# Designing a minibinder against a FecR domain protein

The target is a FecR domain-containing protein from Alphaproteobacteria. Its site combines helices and loops, with a hydrophobic patch bordered by polar and charged side chains.

Target sequence: MSLISGLAALAAASTLTGQAVPMQERPETLARLMACRGVAEATARLACFDAAAGALETAERAGDVVVIDRAGVAETRRQLFGFEMPSLPRLFGPEGATEISSIDTTLQSASLVGEGRWVFRLADGSVWRQIDSERVRFQNRPGQTVEVRKASLGSFLLTVGGSRAVRVRRQ

The binder is a 79-residue minibinder with three helices.

Starting sequence: SEAEIKRRAEEKRRRLNALVRRFGRVMRELAGGFPREELIQDTKKLLRAANRFLDAHPNNKTAQSVRNIARFLLYILRQ

Backbone model:
Amino acid sequence: MSLISGLAALAAASTLTGQAVPMQERPETLARLMACRGVAEATARLACFDAAAGALETAERAGDVVVIDRAGVAETRRQLFGFEMPSLPRLFGPEGATEISSIDTTLQSASLVGEGRWVFRLADGSVWRQIDSERVRFQNRPGQTVEVRKASLGSFLLTVGGSRAVRVRRQ
Amino acid sequence: SEAEIKRRAEEKRRRLNALVRRFGRVMRELAGGFPREELIQDTKKLLRAANRFLDAHPNNKTAQSVRNIARFLLYILRQ
């Protein structure tokens, strides 16, 4: 048992793999914010923080800096449910995902589009368009229960308020 | 007035629909293997549009999801 050399190698690898975002190069805006901690005079330190925080916010809103944590990655994977993107699982890595087969939410609104088909806007922010010709009856008001689940051949089925299932596509 | 309220509701609906269409375009570009730099630029435009919509409608869950996904895509694309 070479526990010392094996543990050291595993510990180093585990430390790197256990940290979802090992940032070796900090964005300039973040480095500037952190440097404000070294300003001795309190009024100047506050002014430093205010300016640096503003710069960071501007960069983040523009997409020049991205701040995300491990919980945010998992939530974003859930938010991507229903998009037909074969490459998407590769972006999250093979170990990073428990596959989601369904979501449960509530109806925010529904509107008819051509040919008597529905567009469902759900409380989780997802939007689904009916793609079959089934007529569906439901109370069209906020709060109705909605389930969307994977079906065979990469299709998705939606039920609203205990309705019959209709085939949908994510918008 | 009542006419102005209706105009604002229609404008919100049009802007939200446009945001969702822009989001769908980015997702199709990603699936289609577009060049990384084009994906980055289009995703930044999407993020700015989502932020602008959320400035006026901060509790809109659809726009919040679009913003979150755009941020995540930018993170992935710049690796």
């Amino acid at each position: 048992m070479s526990l010392i050399s094996g543990l050291a190698a595993l510990a180093a690898a585990s430390t790197l793999t256990g940290q979802a975002v090992p940032m070796q190069e900090r964005p300039e805006t973040l480095a500037r914010l952190m440097a404000c901690r070294g300003v001795a005079e309190a009024t100047a330190r506050l002014a430093c923080f205010d300016a640096a925080a503003g710069a960071l916010e501007t960069a983040e809103r523009a997409g020049d800096v991205v701040v995300i944590d491990r919980a945010g990655v998992a939530e974003t994977r859930r938010q991507l449910f229903g998009f037909e993107m074969p490459s998407l699982p590769r972006l999250f890595g093979p170990e990073g995902a428990t596959e989601i087969s369904s979501i449960d939410t509530t109806l925010q609104s529904a509107s008819l589009v051509g040919e008597g088909r529905w567009v469902f806007r759900l409380a989780d922010g997802s939007v689904w368009r009916q793609i079959d010709s089934e007529r569906v009856r439901f109370q069209n008001r906020p709060g109705q229960t909605v389930e969307v689940r994977k079906a065979s051949l990469g299709s998705f089925l939606l039920t609203v308020g205990g309705s019959r299932a209709v085939r949908v596509r994510r918008q | 007035s009542e006419a102005e309220i209706k105009r604002r509701a229609e404008e919100k609906r049009r802007r939200l629909n446009a945001l969702v269409r822009r989001f769908g375009r980015v997702m199709r570009e990603l699936a289609g293997g577009f060049p990384r730099e084009e994906l980055i630029q289009d995703t930044k435009k999407l993020l700015r549009a989502a932020n602008r919509f959320l400035d006026a409608h901060p509790n809109n869950k659809t726009a919040q999801s679009v913003r979150n996904i755009a941020r995540f895509l930018l993170y992935i694309l710049r690796q």

At the start, binder helix 1 meets target Phe83, Met85, Arg121 and Gln171, helix 2 meets target Arg61 and Asp64, and helix 3 lies across target Val66, Thr76, Gln79 and Leu80. All structures and effects on binding here are a prediction model's estimates, not measurements.

Each variant mutates the template, meaning the best binder so far.

## 1. L47E

Binder Leu47, in helix 2, only grazes the target from Glu60 to Gly63. The predicted hold with glutamate is neither tighter nor looser, so the template stays. Glu47 finds no lasting partner and the binder docks differently, a reminder that similar outcomes can hide different geometries.

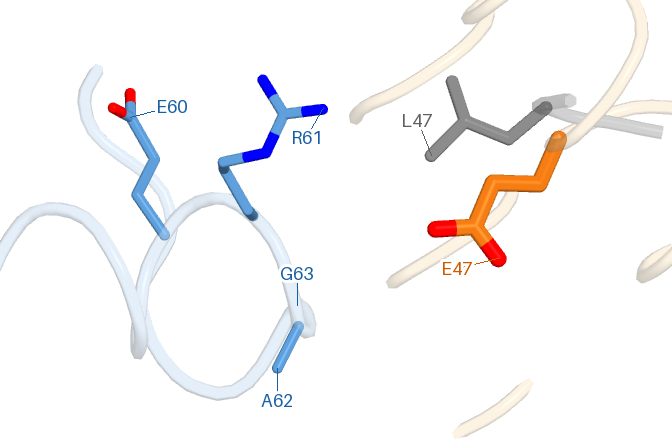
L47E beside target Glu60 to Gly63, with the old side chain gray, the new one orange and target residues blue. Dashes in these pictures mark polar contacts in a single prediction; a bond that most other predictions lack is treated as absent in the text.

## 2. I69L

Binder Ile69, in helix 3, rests against target Gln79 and Leu80. With leucine here, affinity is expected to decrease. No reliable binding arrangement emerges. Since both residues are hydrophobic and equal in size, the fit may depend on where the side chain branches.

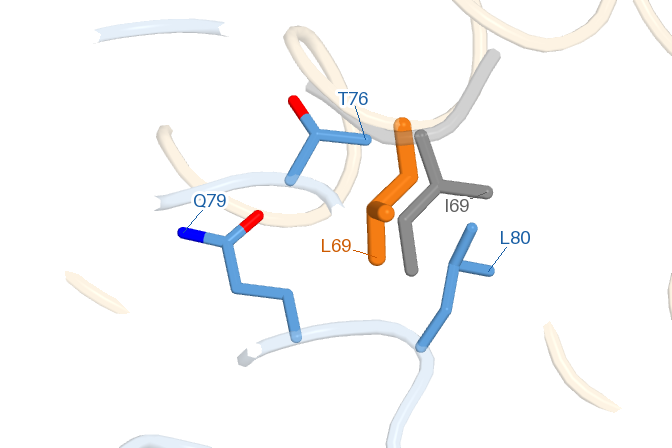
I69L with target Thr76, Gln79 and Leu80.

## 3. A31K+I69M+L74S+R78E

Binder Ala31 brushes target Met85, and binder Ile69 meets target Gln79 and Leu80. Binder Leu74 touches target Gly63, whose backbone hydrogen-bonds to binder Arg78. Predicted affinity is severely compromised. The binder cannot be placed with confidence. Lost hydrophobic contact and a new acid near target Asp64 could both contribute, but neither is isolated.

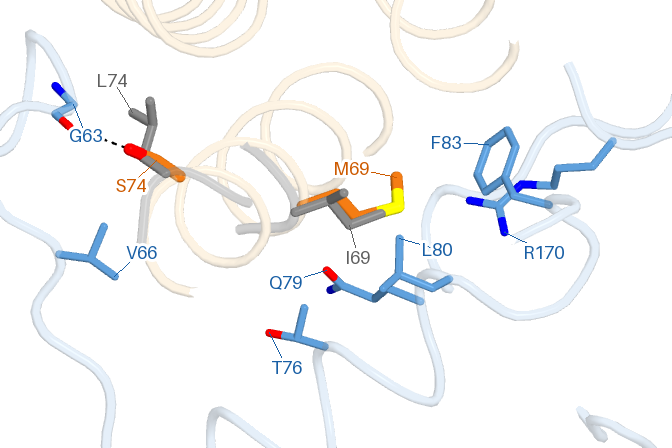
I69M and L74S with target residues including Gly63, Val66, Gln79 and Leu80.

## 4. S65I

Binder Ser65, in helix 3, touches target Gln79 and hydrogen-bonds to the backbone of target Asp124. Following S65I, the binder is predicted to bind more strongly, and this becomes the template. Ile65 sits against target Gln79 and Gly125. Burying more nonpolar surface apparently outweighs the lost hydrogen bonds, which include binder Asn17 to target Arg121 and binder Thr62 to target Gly125.

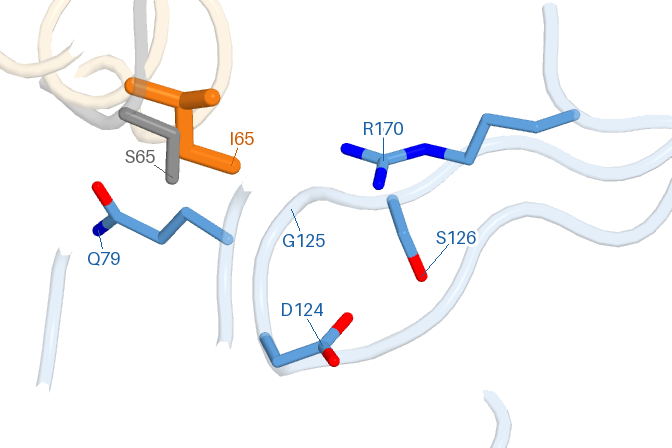
S65I with target residues including Gln79, Asp124 and Gly125.

## 5. E2Q+N17T+V20I+R78M

Binder Glu2, Asn17 and Val20, in helix 1, have no stable partners in this template, while binder Arg78 forms a salt bridge with target Asp64. In this variant the modelled hold is stronger, and all four mutations are carried forward. The new helix 1 residues remain unengaged, and Met78 only skims target Gly63, Asp64 and Val66. These contacts do not explain the gain.

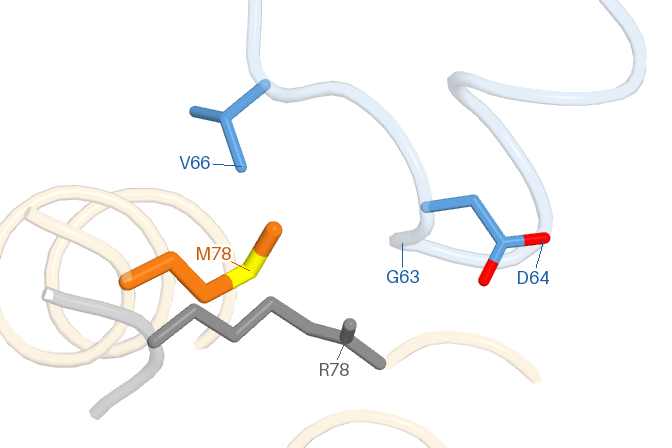
R78M with target Gly63, Asp64 and Val66.

## 6. L30Y+N51S+D55W+Y75I

Binder Leu30, in a loop, contacts target Met85 and Ser87. Binder Asn51 and Asp55 hold target Arg61 by a hydrogen bond and a salt bridge, and binder Tyr75 covers target Val66 and Ile68. The computed hold is about the same, and the template stays.

Tyr30 meets target Met85 and Pro86, Ile75 keeps target Val66, and Ser51 and Trp55 disengage. Gains elsewhere, including a hydrogen bond from binder Thr62 to target Gly125, may offset the losses.

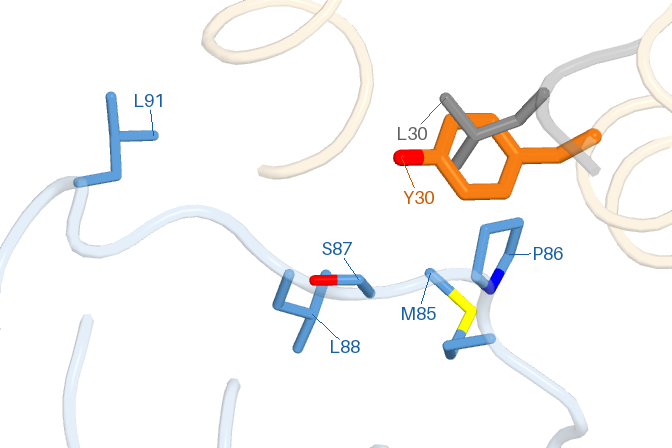
L30Y with target Met85 to Leu88 and Leu91.

## 7. D55E+I65V+N68Y+L74V

Binder Asp55 pairs with target Arg61, binder Ile65 and Asn68 both engage target Gln79, and binder Leu74 touches target Gly63. With these mutations, affinity is expected to fall sharply. The binder repositions, putting Val65 on target Thr76 and Phe92 and Tyr68 on target Val66, while Glu55 and Val74 lack partners. Bulky tyrosine may not fit the original arrangement, though any of the four could be responsible.

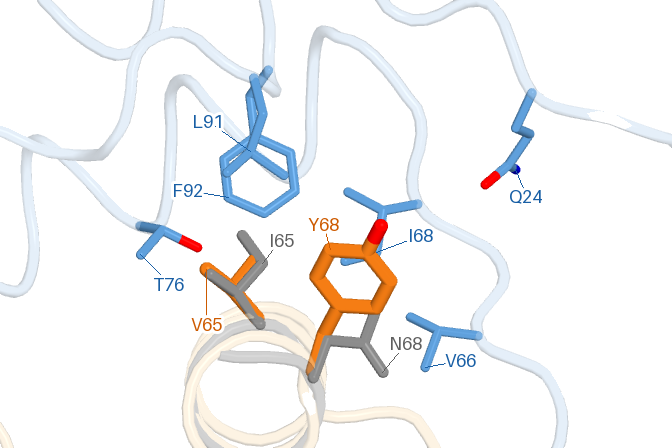
I65V and N68Y near target Val66, Thr76 and Phe92, with the old binder overlaid on the new pose.

## 8. R71H

Binder Arg71, in helix 3, forms a salt bridge with target Glu60. Predicted affinity is essentially unaltered, so arginine stays. His71 lies against target Glu60, Val66 and Val67 and hydrogen-bonds to the Val67 backbone, which plausibly compensates for the lost charge pair.

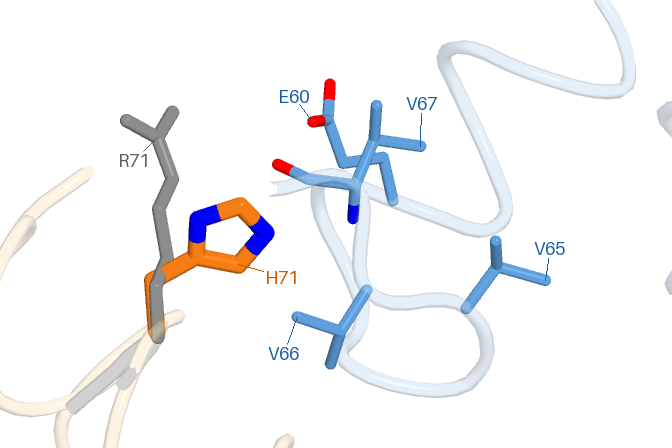
R71H with target Glu60 and Val65 to Val67.

## 9. N68S

Binder Asn68, in helix 3, lies against target Gln79 and hydrogen-bonds to it. Following N68S, the binder is predicted to bind much more weakly. Ser68 makes only glancing contact with target Thr76 and Gln79. Serine can form hydrogen bonds, but is probably too short to make this one.

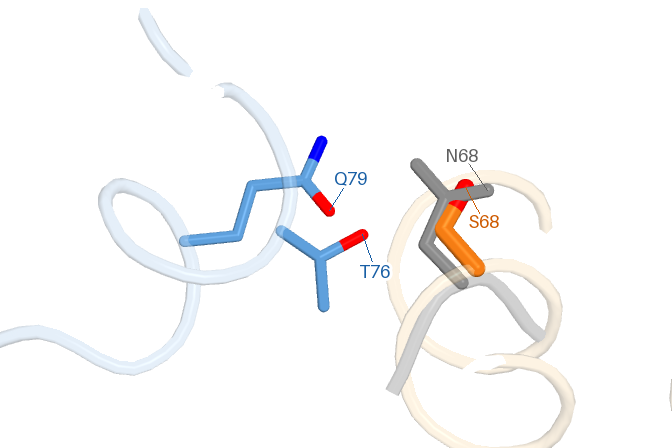
N68S with target Thr76 and Gln79.

## 10. R52T

Binder Arg52, in helix 2, has no persistent target contact. In the R52T variant the modelled hold is about unchanged, and the template stays. Thr52 just brushes target Arg61, suggesting that this position is peripheral.

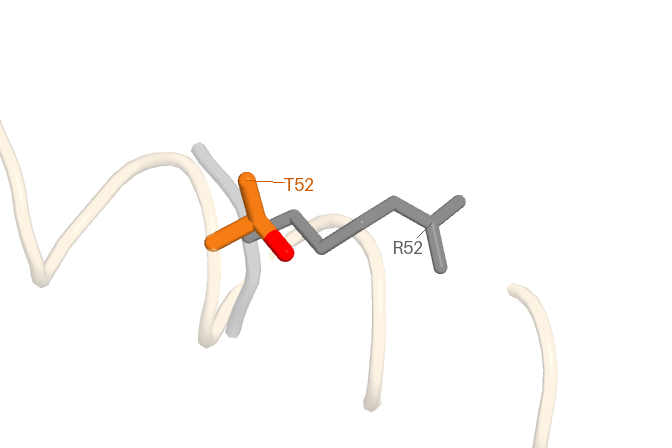
R52T, with no target residue near enough to be drawn.

## 11. Y75A

Binder Tyr75, in helix 3, covers target Val66 and Ile68. Trimming it to alanine leaves the predicted hold neither tighter nor looser, and tyrosine is kept. Ala75 still reaches target Val66, and binder Arg71 gains a hydrogen bond to the target Val67 backbone. As variant 6 also suggests, the ring seems dispensable in this template.

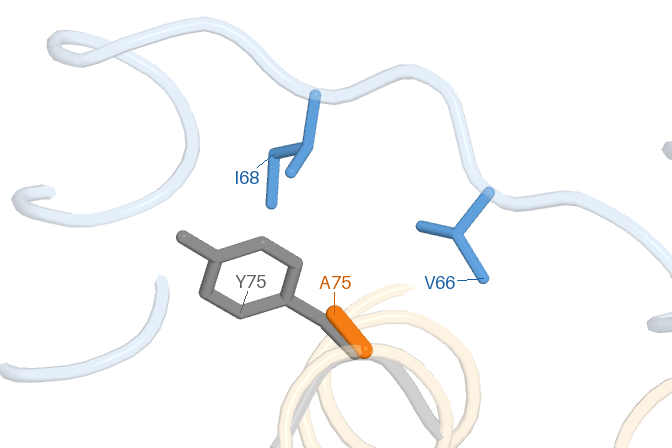
Y75A with target Val66 and Ile68.

## 12. N68D

Here binder Asn68, the hydrogen-bond partner of target Gln79, becomes an acid of similar size. Affinity is expected to decrease greatly. Asp68 scarcely reaches target Thr76 and Gln79. Aspartate adds a charge and lacks the amide's donor group, so together with serine it suggests that both reach and amide chemistry matter.

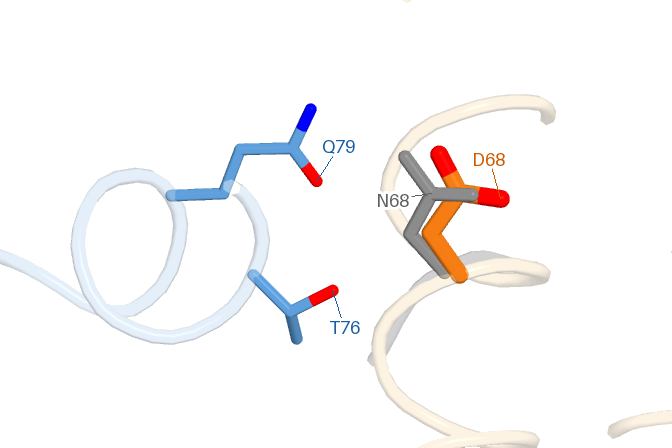
N68D with target Thr76 and Gln79.

## 13. N51D+I69Q+F72W+I76Q

Binder Asn51 hydrogen-bonds to the target Arg61 backbone. Binder Ile69, Phe72 and Ile76 together cover target Val73, Thr76, Leu80, Leu91 and Phe92. Predicted affinity is compromised. The binder moves, with Gln69 on target Leu91, Trp72 on target Val21, Gln76 grazing target Ala12 and Leu16, and Asp51 unpaired. A more polar face with a larger ring probably suits the original hydrophobic patch poorly.

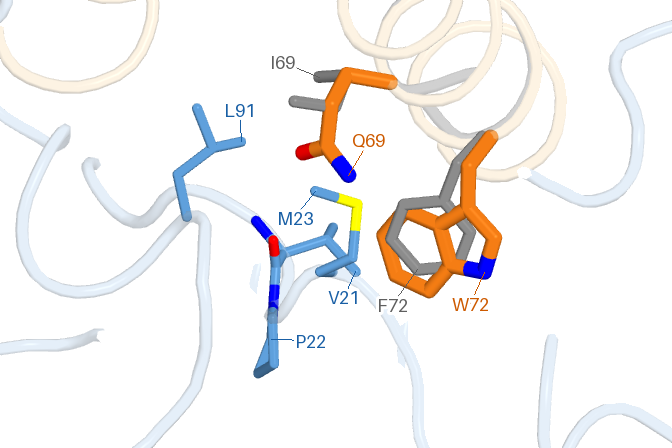
F72W and I69Q near target Val21 to Met23 and Leu91, with the old binder overlaid on the new pose.

## 14. M27L+A31S+R48H+L74F

Binder Met27 meets target Phe83 and Met85, and binder Ala31 skims target Pro86 and Ser87. Binder Arg48 and Leu74 touch target Ala62 and Gly63, respectively. Following these mutations, computed binding is much weaker.

Leu27 and Phe74 keep the old partners and Ser31 hydrogen-bonds to the target Glu84 backbone, but His48 disengages. Binder Lys44 also loses its salt bridge to target Asp64, and binder Phe72 leaves target Leu80. These scattered losses may explain the drop, without singling out a mutation.

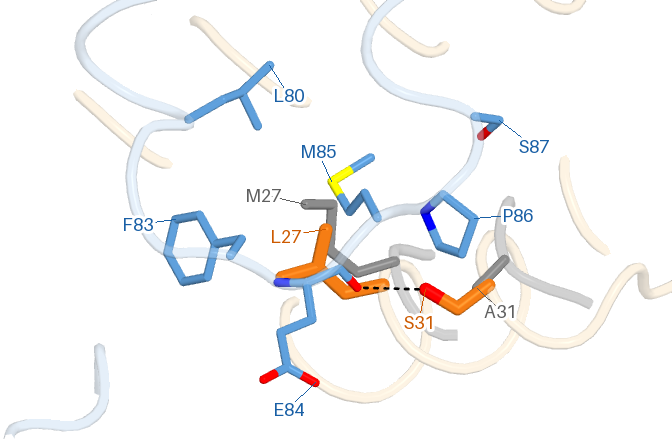
M27L and A31S with target Leu80 and Phe83 to Ser87.

## 15. L30G

Binder Leu30, in the loop after helix 1, rests on target Met85 and makes a backbone hydrogen bond with target Ser87. In the L30G variant the predicted hold is much stronger, and this becomes the template.

Gly30 has no stable contact itself, but helix 1 changes partners. Binder Glu10 gains a salt bridge with target Arg121, and binder Arg13 reaches target Val127, although it also nears the like-charged Arg121. Binder Phe23 and Met27 leave target Phe83, and Met27 also leaves target Met85. Glycine's small size and backbone freedom may let the helix settle more favorably.

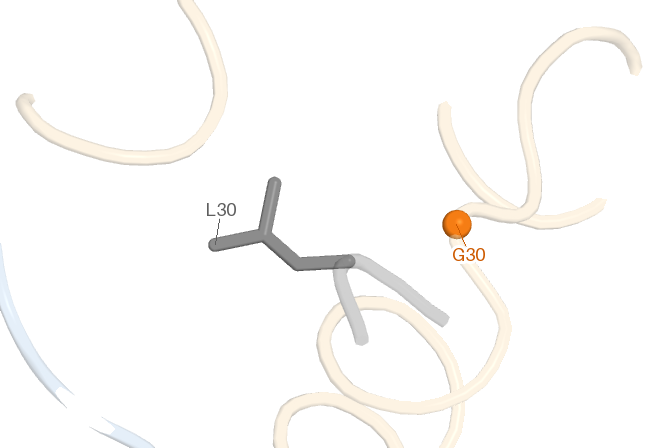
L30G, with the old binder overlaid on the new pose and no target residue near enough to be drawn.

## 16. L74D

Binder Leu74, in helix 3, sits against target Gly63. The predicted effect of aspartate is a looser hold. Asp74 touches target Val66 instead, and binder Lys44 trades its salt bridge with target Asp64 for a hydrogen bond to the target Gly63 backbone. A negative charge may be unwelcome beside this acidic loop.

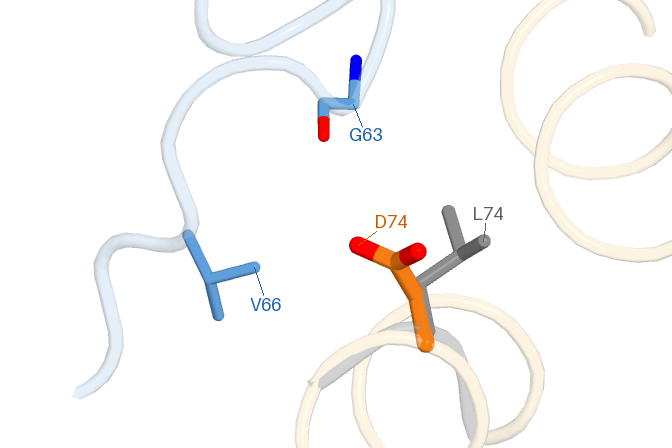
L74D with target Gly63 and Val66.

## 17. K61R

Binder Lys61, in helix 3, leans on target Asp124. With arginine, affinity is expected to stay put, so lysine remains. Binder Arg61 forms a salt bridge with target Glu75 and a hydrogen bond to the target Asp124 backbone, while binder Phe23 loses target Leu88. The new polar bonds may add little because they compete with water.

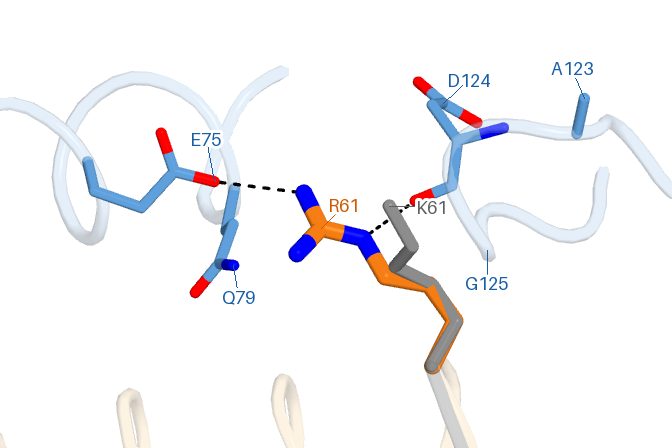
K61R with target residues including Glu75, Gln79 and Asp124.

## 18. N68S

Binder Asn68 still hydrogen-bonds to target Gln79 in the Gly30 template. With serine, predicted affinity is compromised. Ser68 again only grazes target Thr76 and Gln79, and a salt bridge gained between binder Arg71 and target Glu60 apparently cannot make up for the missing amide.

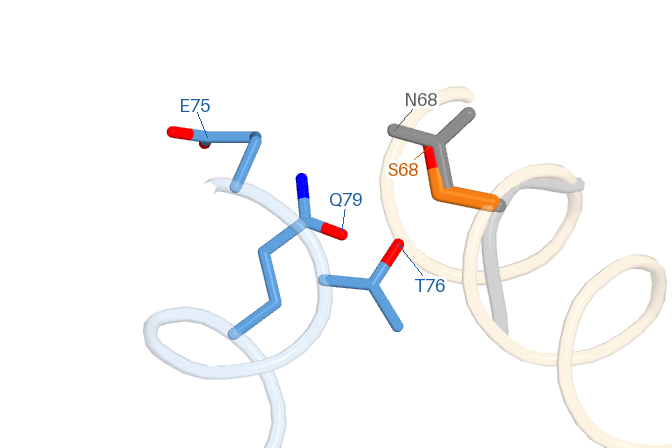
N68S with target Glu75, Thr76 and Gln79.

## What this target wants from a binder

The best design is variant 15, which carries E2Q+N17T+V20I+L30G+S65I+R78M. It is predicted to bind far more strongly than the starting design, with a confidently modelled interface.

Final sequence: SQAEIKRRAEEKRRRLTALIRRFGRVMREGAGGFPREELIQDTKKLLRAANRFLDAHPNNKTAQIVRNIARFLLYILMQ

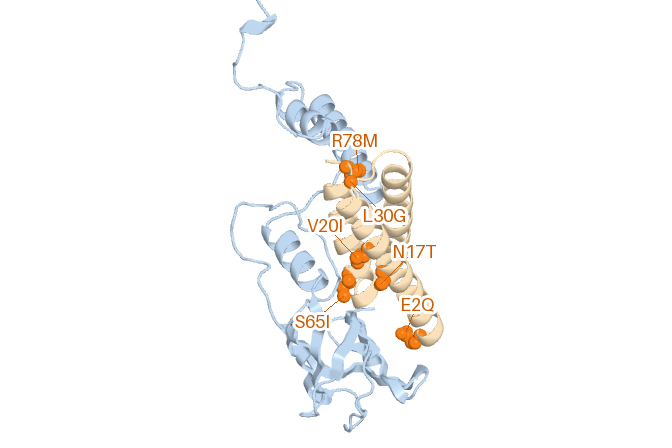
The final complex, with the target pale blue, the binder pale orange and side chains that differ from the start as orange spheres.

The predictions favor a largely hydrophobic helix 3 at the center of the interface. Binder Ile65 covers target Gln79 and Gly125, while binder Ile69, Phe72 and Ile76 together meet target Leu80, Leu88, Pro89 and Leu91. Within this face, binder position 68 is best served by asparagine, hydrogen-bonded to target Gln79.

Complementary charges surround the center: binder Glu10, Lys44 and Asp55 pair with target Arg121, Asp64 and Arg61, respectively, though none is tested alone. Glycine is favored at binder position 30, in an arrangement where binder Thr17 and Ile20 meet target Phe83 and binder Phe23 and Met27 meet target Pro86. Binder positions 52, 61, 71 and 75 tolerate the replacements tried.

The predictions argue against serine or aspartate at binder position 68, leucine at 69 and aspartate at 74. Less directly, they also argue against making the hydrophobic face of helix 3 polar.